Student: The target is bacterial thioredoxin: MSKVQHLDEAGLTQALAAHELILLAFWAPWCGPCQAFAPVFAEIADDYDEVLFGKVNVDAEPGLAAQFAVRSIPLVMAIREGVVLYAQPGGVSASALRELLAHVQAVDMQEVRAALAAEKDEPDV

The starting antibody Fv, with VH and VL each numbered sequentially, is: VH: EVQLVESGGGLVQPGGSLRLSCAASGFYGYLAYMHWVRQSPGKGLEWVARIRPSEGTTRYADSVKGRFTISADTSKNTAYLQMNSLRAEDTAIYYCSRADFSTPNTLAYWGQGTLVTVSS VL: DIQMTQSPILLSASVGDRVTITCRASQDINKYVAWYQQRTNGSPRLLIYSSSKLASGVPSRFSGSRSGTDFTLTISSLQPEDEADYYCQQYYGSRWTFGAGTKVEIK

Structure prediction before any mutation:
């Protein structure tokens, strides 16, 4: 099975339909820190069969980079049940990535949806 | 592990201004809020303000609206509370608080508090 | 704003007693209530969220429940370290509010 997938817009749409949890790394060929992070991302991907690990090349996919407001790379993003739960620039260590995944998997999605609904209430006037 | 450190408290005259800082560490969720909560001597807890740093959205208690401004610097994982037109009734210990990663709406982590005294 | 009416204001009990603290919301707030403990000279500590879910590291003698707009924190067997102030808090609306607090004293 493929552990790290290179995603375009159609591939990401399919991944969101097929996987509850997706971990994305936004990168480019010219990005030295992205190159340092890539082996960590691939190593951790081997341990999580139920999580889709995807990479998005921001040069090849400028539409996706714009859609997700990517302004700095590498950027690590976690999406669970279609909701962005984590989005930070910078690569992380293998132990930090495992810790992040543990956090994301423990999220109470009912609480997340309540938080999203609360922001649709009337603004402070 | 999440740690929160408040700073910037002190003695200030009525009508004066003060800026509080809250430096946070550890992982935090994209949707998580940072909050300020205050407690007057011998009184209960009063929520003051919150910000969702990812969106920049803010909310304020009526008692401080128009006088206090919450802001965040996402690059430093830090929230601020600018307090203007201070009154004696604003005297309190000011806590910052942050949600746990798994529950973005909770006040799961609290700093030790910083004292603000508004007195002539 | 949503008012949280907390009772009692003061509760005196012995070690081993079952202690119950109640909050009533001024409107329907679903299950979005949290409970906090604050020991003398300490910062608040989250005990319960979502009415009945135990926060990480909180002893199982603490529990929460909901009946309509009435919310209850229960300590099944009071321990000496449970002497503290307790607050309910709603997080349903856009502006959050606390109850007035309950002081729990050990006899």
């Amino acid at each position: 099975m493929s552990k790290v997938q290179h995603l375009d817009e159609a591939g990401l749409t399919q991944a969101l339909a097929a996987h509850e949890l997706i971990l994305l790394a936004f990168w480019a060929p010219w990005c030295g820190p992205c190159q340092a992070f890539a082996p960590v991302f691939a190593e951790i991907a081997d341990d999580y069969d139920e999580v889709l690990f995807g990479k998005v090349n921001v040069d090849a996919e400028p539409g996706l980079a714009a859609q997700f407001a990517v302004r700095s790379i590498p950027l690590v993003m976690a999406i669970r049940e279609g909701v962005v739960l984590y989005a930070q620039p910078g690569g992380v260590s293998a132990s930090a990535l495992r810790e992040l995944l543990a956090h994301v998997q423990a999220v109470d999605m009912q609480e997340v949806r309540a938080a999203l609904a609360a922001e649709k209430d009337e603004p402070d006037v | 592990e999440v740690q929160l450190v408040e700073s910037g408290g002190g003695l200030v005259q009525p009508g004066g201004s003060l800026r509080l800082s809250c430096a946070a560490s550890g992982f935090y969720g994209y949707l998580a809020y940072m909050h300020w909560v205050r407690q007057s001597p011998g009184k209960g807890l009063e929520w003051v303000a919150r910000i969702r740093p990812s969106e920049g959205t803010t909310r304020y208690a009526d008692s401080v609206k128009g006088r206090f401004t919450i802001s965040a610097d996402t690059s430093k994982n830090t929230a601020y509370l600018q307090m203007n037109s201070l009154r004696a009734e604003d005297t309190a210990i000011y806590y910052c608080s942050r949600a746990d990663f798994s529950t973005p709406n909770t006040l799961a982590y609290w700093g030790q508090g910083t004292l603000v005294t508004v007195s002539s | 704003d949503i008012q949280m009416t907390q009772s009692p204001i003061l509760l005196s009990a012995s070690v081993g007693d079952r202690v119950t603290i109640t909050c009533r919301a001024s409107q329907d707030i679903n299950k979005y209530v949290a409970w906090y403990q604050q020991r003398t000279n300490g910062s608040p500590r989250l005990l319960i969220y979502s009415s009945s879910k135990l926060a990480s590291g909180v002893p199982s003698r603490f529990s929460g429940s909901r009946s309509g707009t009435d919310f209850t924190l229960t300590i099944s067997s009071l321990q000496p370290e449970d002497e503290a102030d307790y607050y309910c808090q709603q997080y349903y609306g856009s502006r959050w509010t606390f109850g007035a607090g309950t002081k729990v004293e050990i006899k």

Tutor: Every structure and binding outcome here is computed rather than measured.

Student: Does binding get worse or better with VH R52Q?

Tutor: Most likely neither, by prediction. The arginine only grazes target A115, L116 and E119, and glutamine grazes just E119. VH R50 also loses its salt bridge to that glutamate, at no evident net cost. The starting design remains the parent sequence, the best so far.

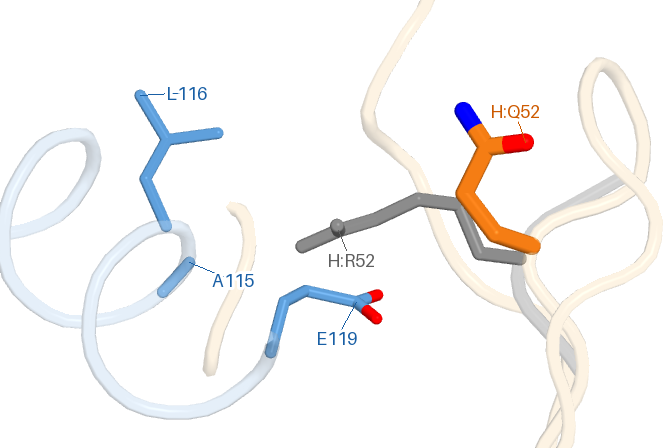
VH R52Q beside target A115, L116 and E119, with the old side chain gray, the new one orange and target residues blue. Each close-up shows one of several predicted models, with close polar atoms joined by dashes; the discussion ignores those that don't recur across predictions.

Student: How does VH Y28Q affect recognition of the target?

Tutor: Predicted recognition improves. Tyrosine rests against target Q88, whereas glutamine only brushes Y86 and Q88. Elsewhere, VH T57 and R59 gain hydrogen bonds to target E119, so the benefit may be indirect. This becomes the parent sequence.

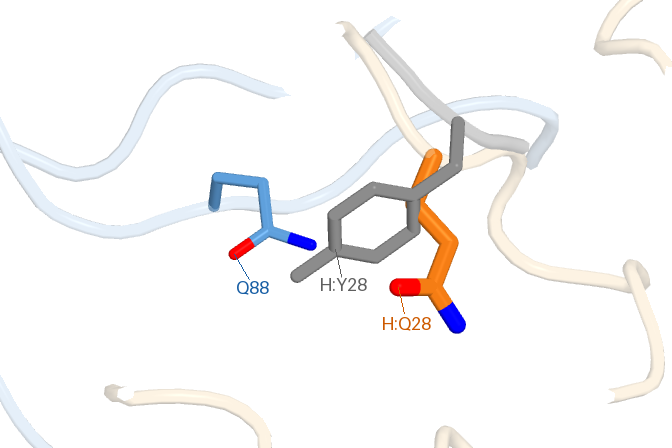
VH Y28Q beside target Q88.

Student: How does VL Y32W look for binding?

Tutor: Unremarkable, with modelled binding about unchanged. The larger ring keeps tyrosine's contact with target A114 and adds E111, but VL S94 loses a hydrogen bond to target E122, perhaps offsetting that. The parent sequence stays.

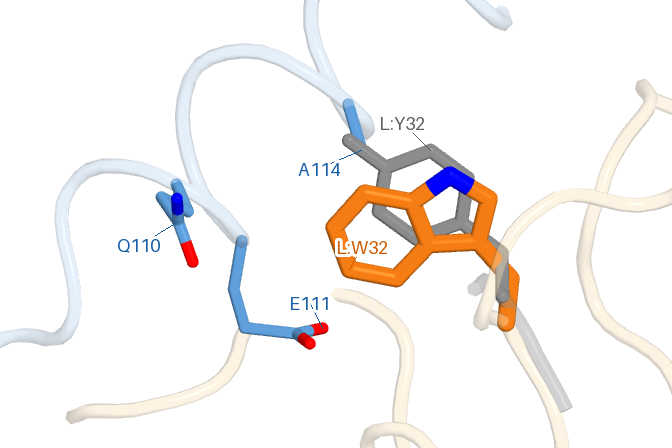
VL Y32W beside target Q110, E111 and A114.

Student: Would VH F27Y, VH F101L and VL Y49D together make the binder better?

Tutor: Probably not; the prediction is far worse. In the parent sequence, both phenylalanines lie against target Y86, L100 and H103, and VL Y49 meets target E111. The variant cannot be placed reliably, so its contacts are unknown and no single replacement takes the blame.

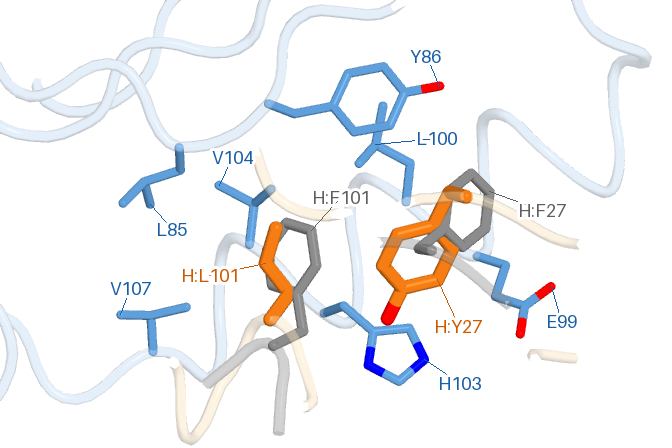
VH F101L and F27Y among target Y86, L100, H103 and V107.

Student: Does VH N105S tend to improve or spoil binding?

Tutor: It is predicted to improve it, and it is kept. Asparagine sits against target A115, which the shorter serine hardly reaches. VL S50 gains a hydrogen bond to target E111 while VL S94 loses one to target E122, an exchange that doesn't clearly explain the gain.

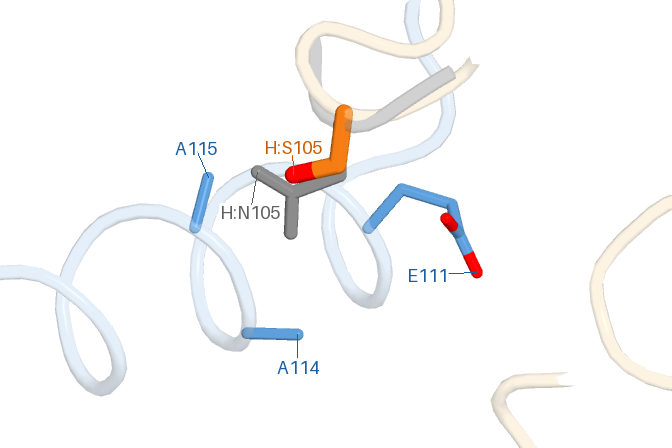
VH N105S beside target E111, A114 and A115.

Student: Can I order VH Q28L, VH A99G and VL Y92R together without worrying about losing binding?

Tutor: Binding is expected to improve, so all three carry forward. VH L28 skims target Y86 and Q88 as glutamine does, VH position 99 has no lasting contact either way, and VL R92 gives up tyrosine's faint touch on target A118. VH S102 trades a backbone-to-backbone hydrogen bond for new bonds to the backbone of target A106 and D108. Glycine might let that loop resettle, but no replacement is tested alone.

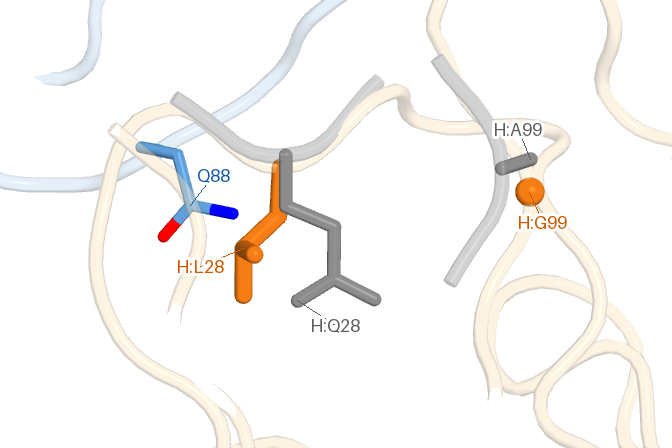
VH Q28L and A99G, shown with target Q88.

Student: Is binding worse or better with VH L31G?

Tutor: Far worse, the prediction says. Leucine nestles against target L116, while glycine makes no steady contact. Losing that hydrophobic pairing, and possibly loosening the loop, is the likely cost.

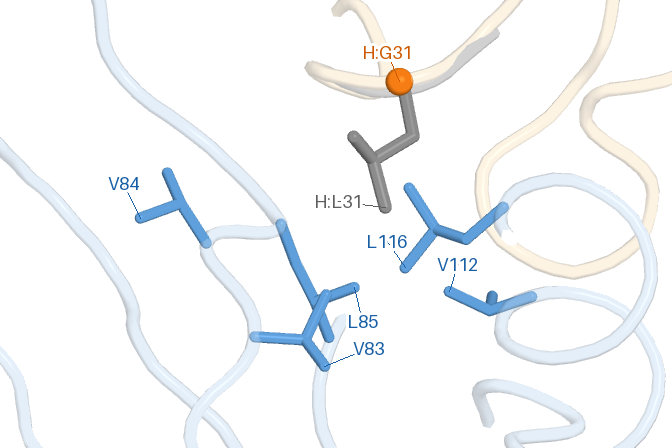
VH L31G near target V83, V84, L85, V112 and L116.

Student: Could you help me understand the effect of VH G29D on recognition?

Tutor: Modelled recognition suffers. Both residues only graze target L85, so the contacts don't explain it. A charge beside that hydrophobic side chain may be unwelcome, or the loop may need glycine's flexibility.

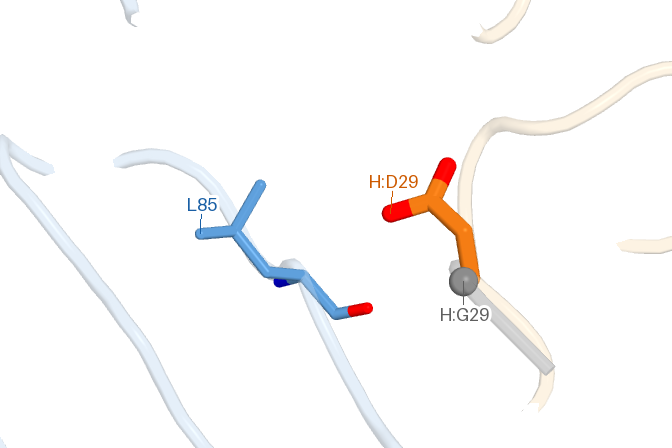
VH G29D beside target L85.

Student: How do VH L28F, Y33Q and S102V look together?

Tutor: Poor; computed binding deteriorates sharply. VH position 28 stays peripheral, and VH Q33 preserves tyrosine's hydrogen bond to target E119. Valine, lacking serine's hydroxyl, loses the hydrogen bonds to the backbone of target A106 and D108 and simply leans on A106. VH F27 also leaves target A96 and E99. Either loss could matter, but this round cannot separate the replacements.

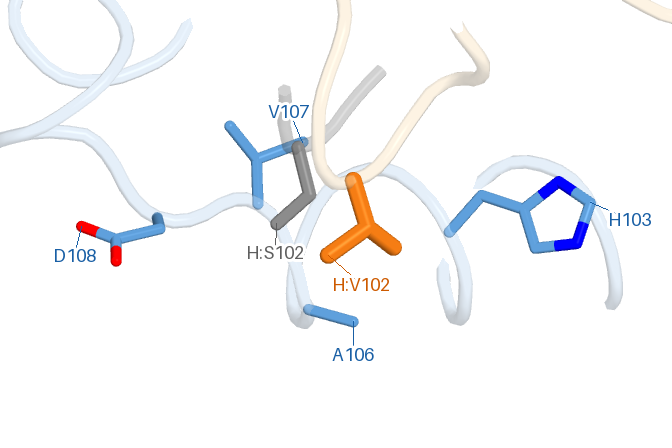
VH S102V beside target H103, A106, V107 and D108.

Student: Would VH Y30M make the binder better?

Tutor: Probably not; predicted binding is worse. Methionine keeps the backbone hydrogen bond with target L85 and the contacts with V84, L85 and A87, but loses Y86. The aromatic ring seems to cover this strand better than a flexible chain does.

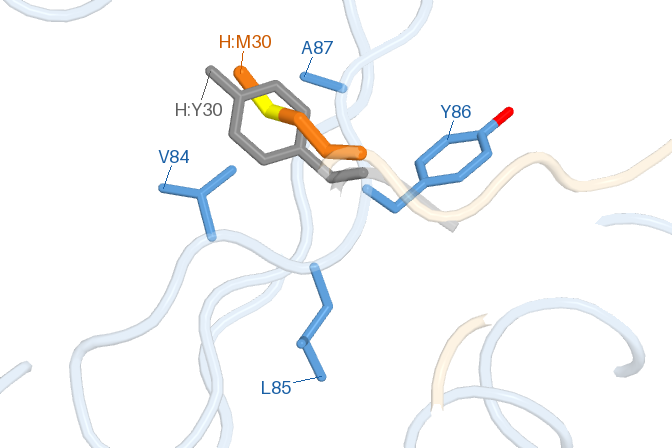
VH Y30M along target V84, L85, Y86 and A87.

Student: On the present parent sequence, does VL Y32W tend to improve or spoil binding?

Tutor: Here it improves predicted binding and is kept. Tyrosine meets only target A114, while tryptophan spans A114, A115 and A118, whose small side chains leave room on the helix. VH R52 takes over from VH R50 in the salt bridge to target E119, and VH E55 no longer sits near that like charge. The same replacement is neutral in round three, so its value appears to depend on the surrounding sequence.

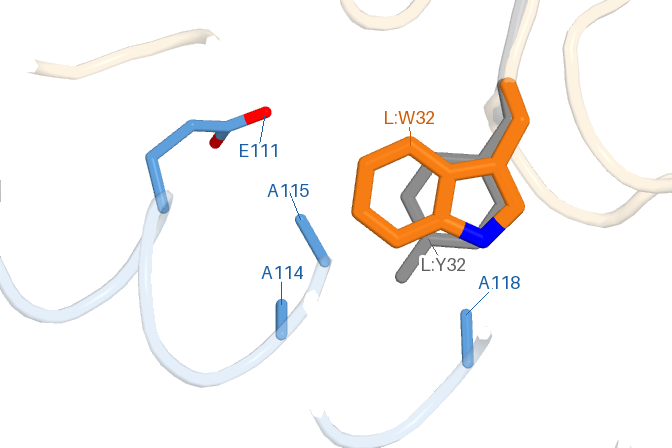
VL Y32W beside target E111, A114, A115 and A118, with the old binder laid onto the new pose.

Student: Can I order VH G29K, VH R50Y and VL K53R together without risking binding?

Tutor: No, binding is expected to drop steeply. VH Y50 gains a hydrogen bond to target E119, but VL R53 loses lysine's salt bridges to target D108 and E111. VH K29 brushes target Y86 and Q88 instead of L85. The binder also shifts, and VH F27 comes away from target A96, E99 and H103. Which replacement drives this is unclear.

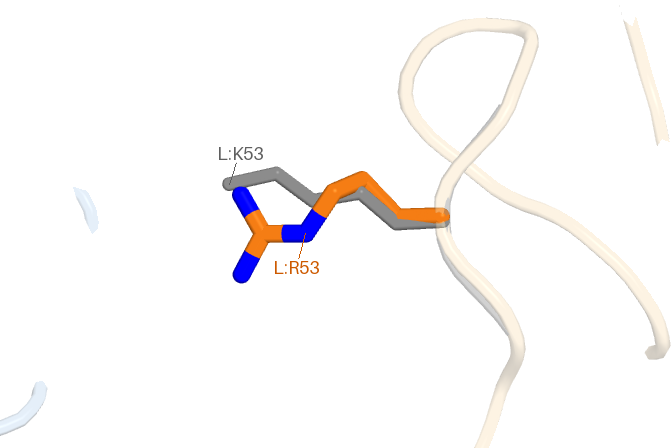
VL K53R, with the old binder laid onto the new pose and no target residue near enough to draw.

Student: Does binding get worse or better with VH G26S, VH Y30I and VL Y49L?

Tutor: Much worse, by prediction. VH S26 loses glycine's light touch on target Q88, VH I30 loses target Y86 and the backbone hydrogen bond with L85, and VL L49 loses target E111. The binder sits differently, with VH F27 off target A96, E99 and L100. The damage may be shared.

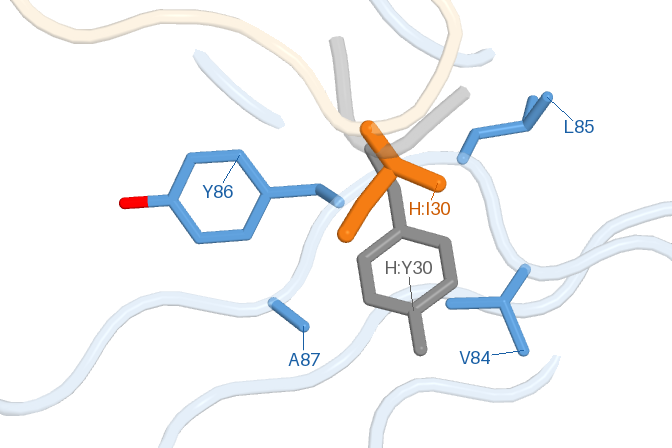
VH Y30I along target V84, L85, Y86 and A87.

Student: What does VL W32M do to recognition?

Tutor: Computed recognition looks essentially the same, so tryptophan stays. Methionine keeps target A118 but releases A114 and A115, while VH P104 picks up target A115. Reaching A118, which tryptophan doesn't do in round three, may matter more than having a ring.

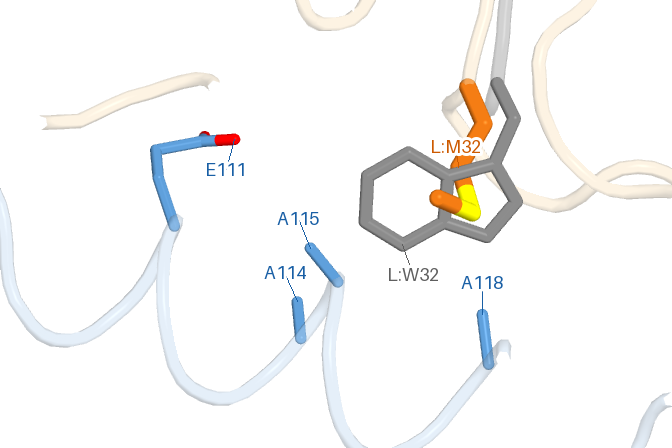
VL W32M beside target E111, A114, A115 and A118.

Student: How does VL Y49L look by itself?

Tutor: Poor; modelled binding deteriorates greatly. Tyrosine lies against target E111, whereas leucine makes no lasting contact. Target D108 also loses its bonds to VL K53 and VH S102. This framework ring may therefore support the neighbouring polar contacts.

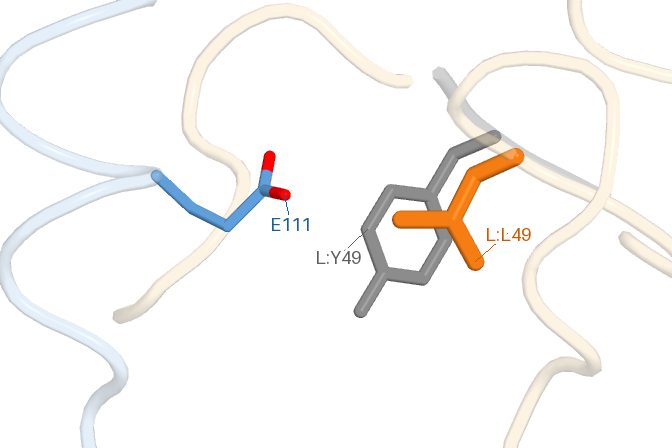
VL Y49L beside target E111.

Student: Would VH F101L alone make the binder better?

Tutor: Probably not; it is predicted to be far worse. Leucine retains target L85 and V107 but loses Y86 and H103, and VH S102 loses its hydrogen bond to target D108. Hydrophobicity alone seems insufficient where phenylalanine can reach those two rings.

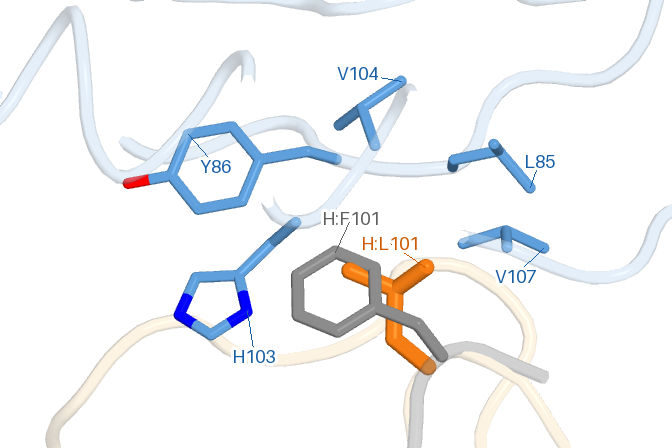
VH F101L among target L85, Y86, H103, V104 and V107.

Student: Which design is best overall?

Tutor: The parent sequence from round eleven, predicted to bind far better than the start. It carries VH Y28L, A99G and N105S, with VL Y32W and Y92R: VH: EVQLVESGGGLVQPGGSLRLSCAASGFLGYLAYMHWVRQSPGKGLEWVARIRPSEGTTRYADSVKGRFTISADTSKNTAYLQMNSLRAEDTAIYYCSRGDFSTPSTLAYWGQGTLVTVSS VL: DIQMTQSPILLSASVGDRVTITCRASQDINKWVAWYQQRTNGSPRLLIYSSSKLASGVPSRFSGSRSGTDFTLTISSLQPEDEADYYCQQYRGSRWTFGAGTKVEIK

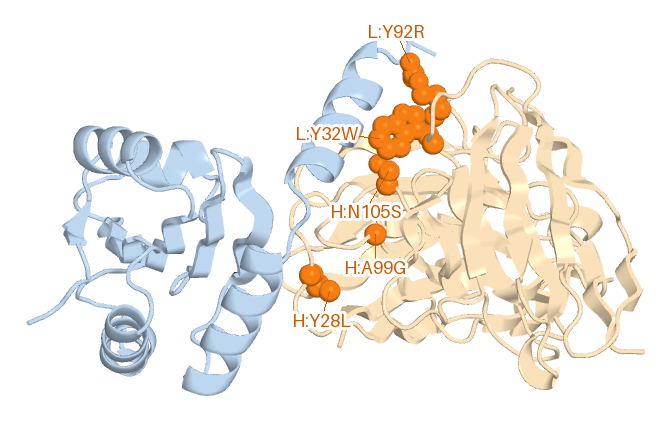
The final complex, with the target pale blue, the binder pale orange and side chains that differ from the start as orange spheres.

Student: What does this target want from a binder?

Tutor: The predictions favor aromatic and hydrophobic cover for its strand and adjoining helices: VH F101 against target Y86 and H103, VH Y30 along target V84 to A87, and VH L31 on target L116. VH F27 also makes broad contact, though it is never replaced alone. At VL position 32, they favor a large nonpolar residue reaching target A118, either tryptophan or methionine.

Around the acidic residues, they favor VL Y49 against target E111, and the best design pairs VL K53 with target D108 and E111, VH S102 with the target D108 backbone, and VH Y33 and R52 with target E119. Support for those polar pairings is less direct. The predictions argue against swapping the rings at VH 30, VH 101 or VL 49 for aliphatic chains, removing the VH L31 side chain, or putting a charge at VH G29.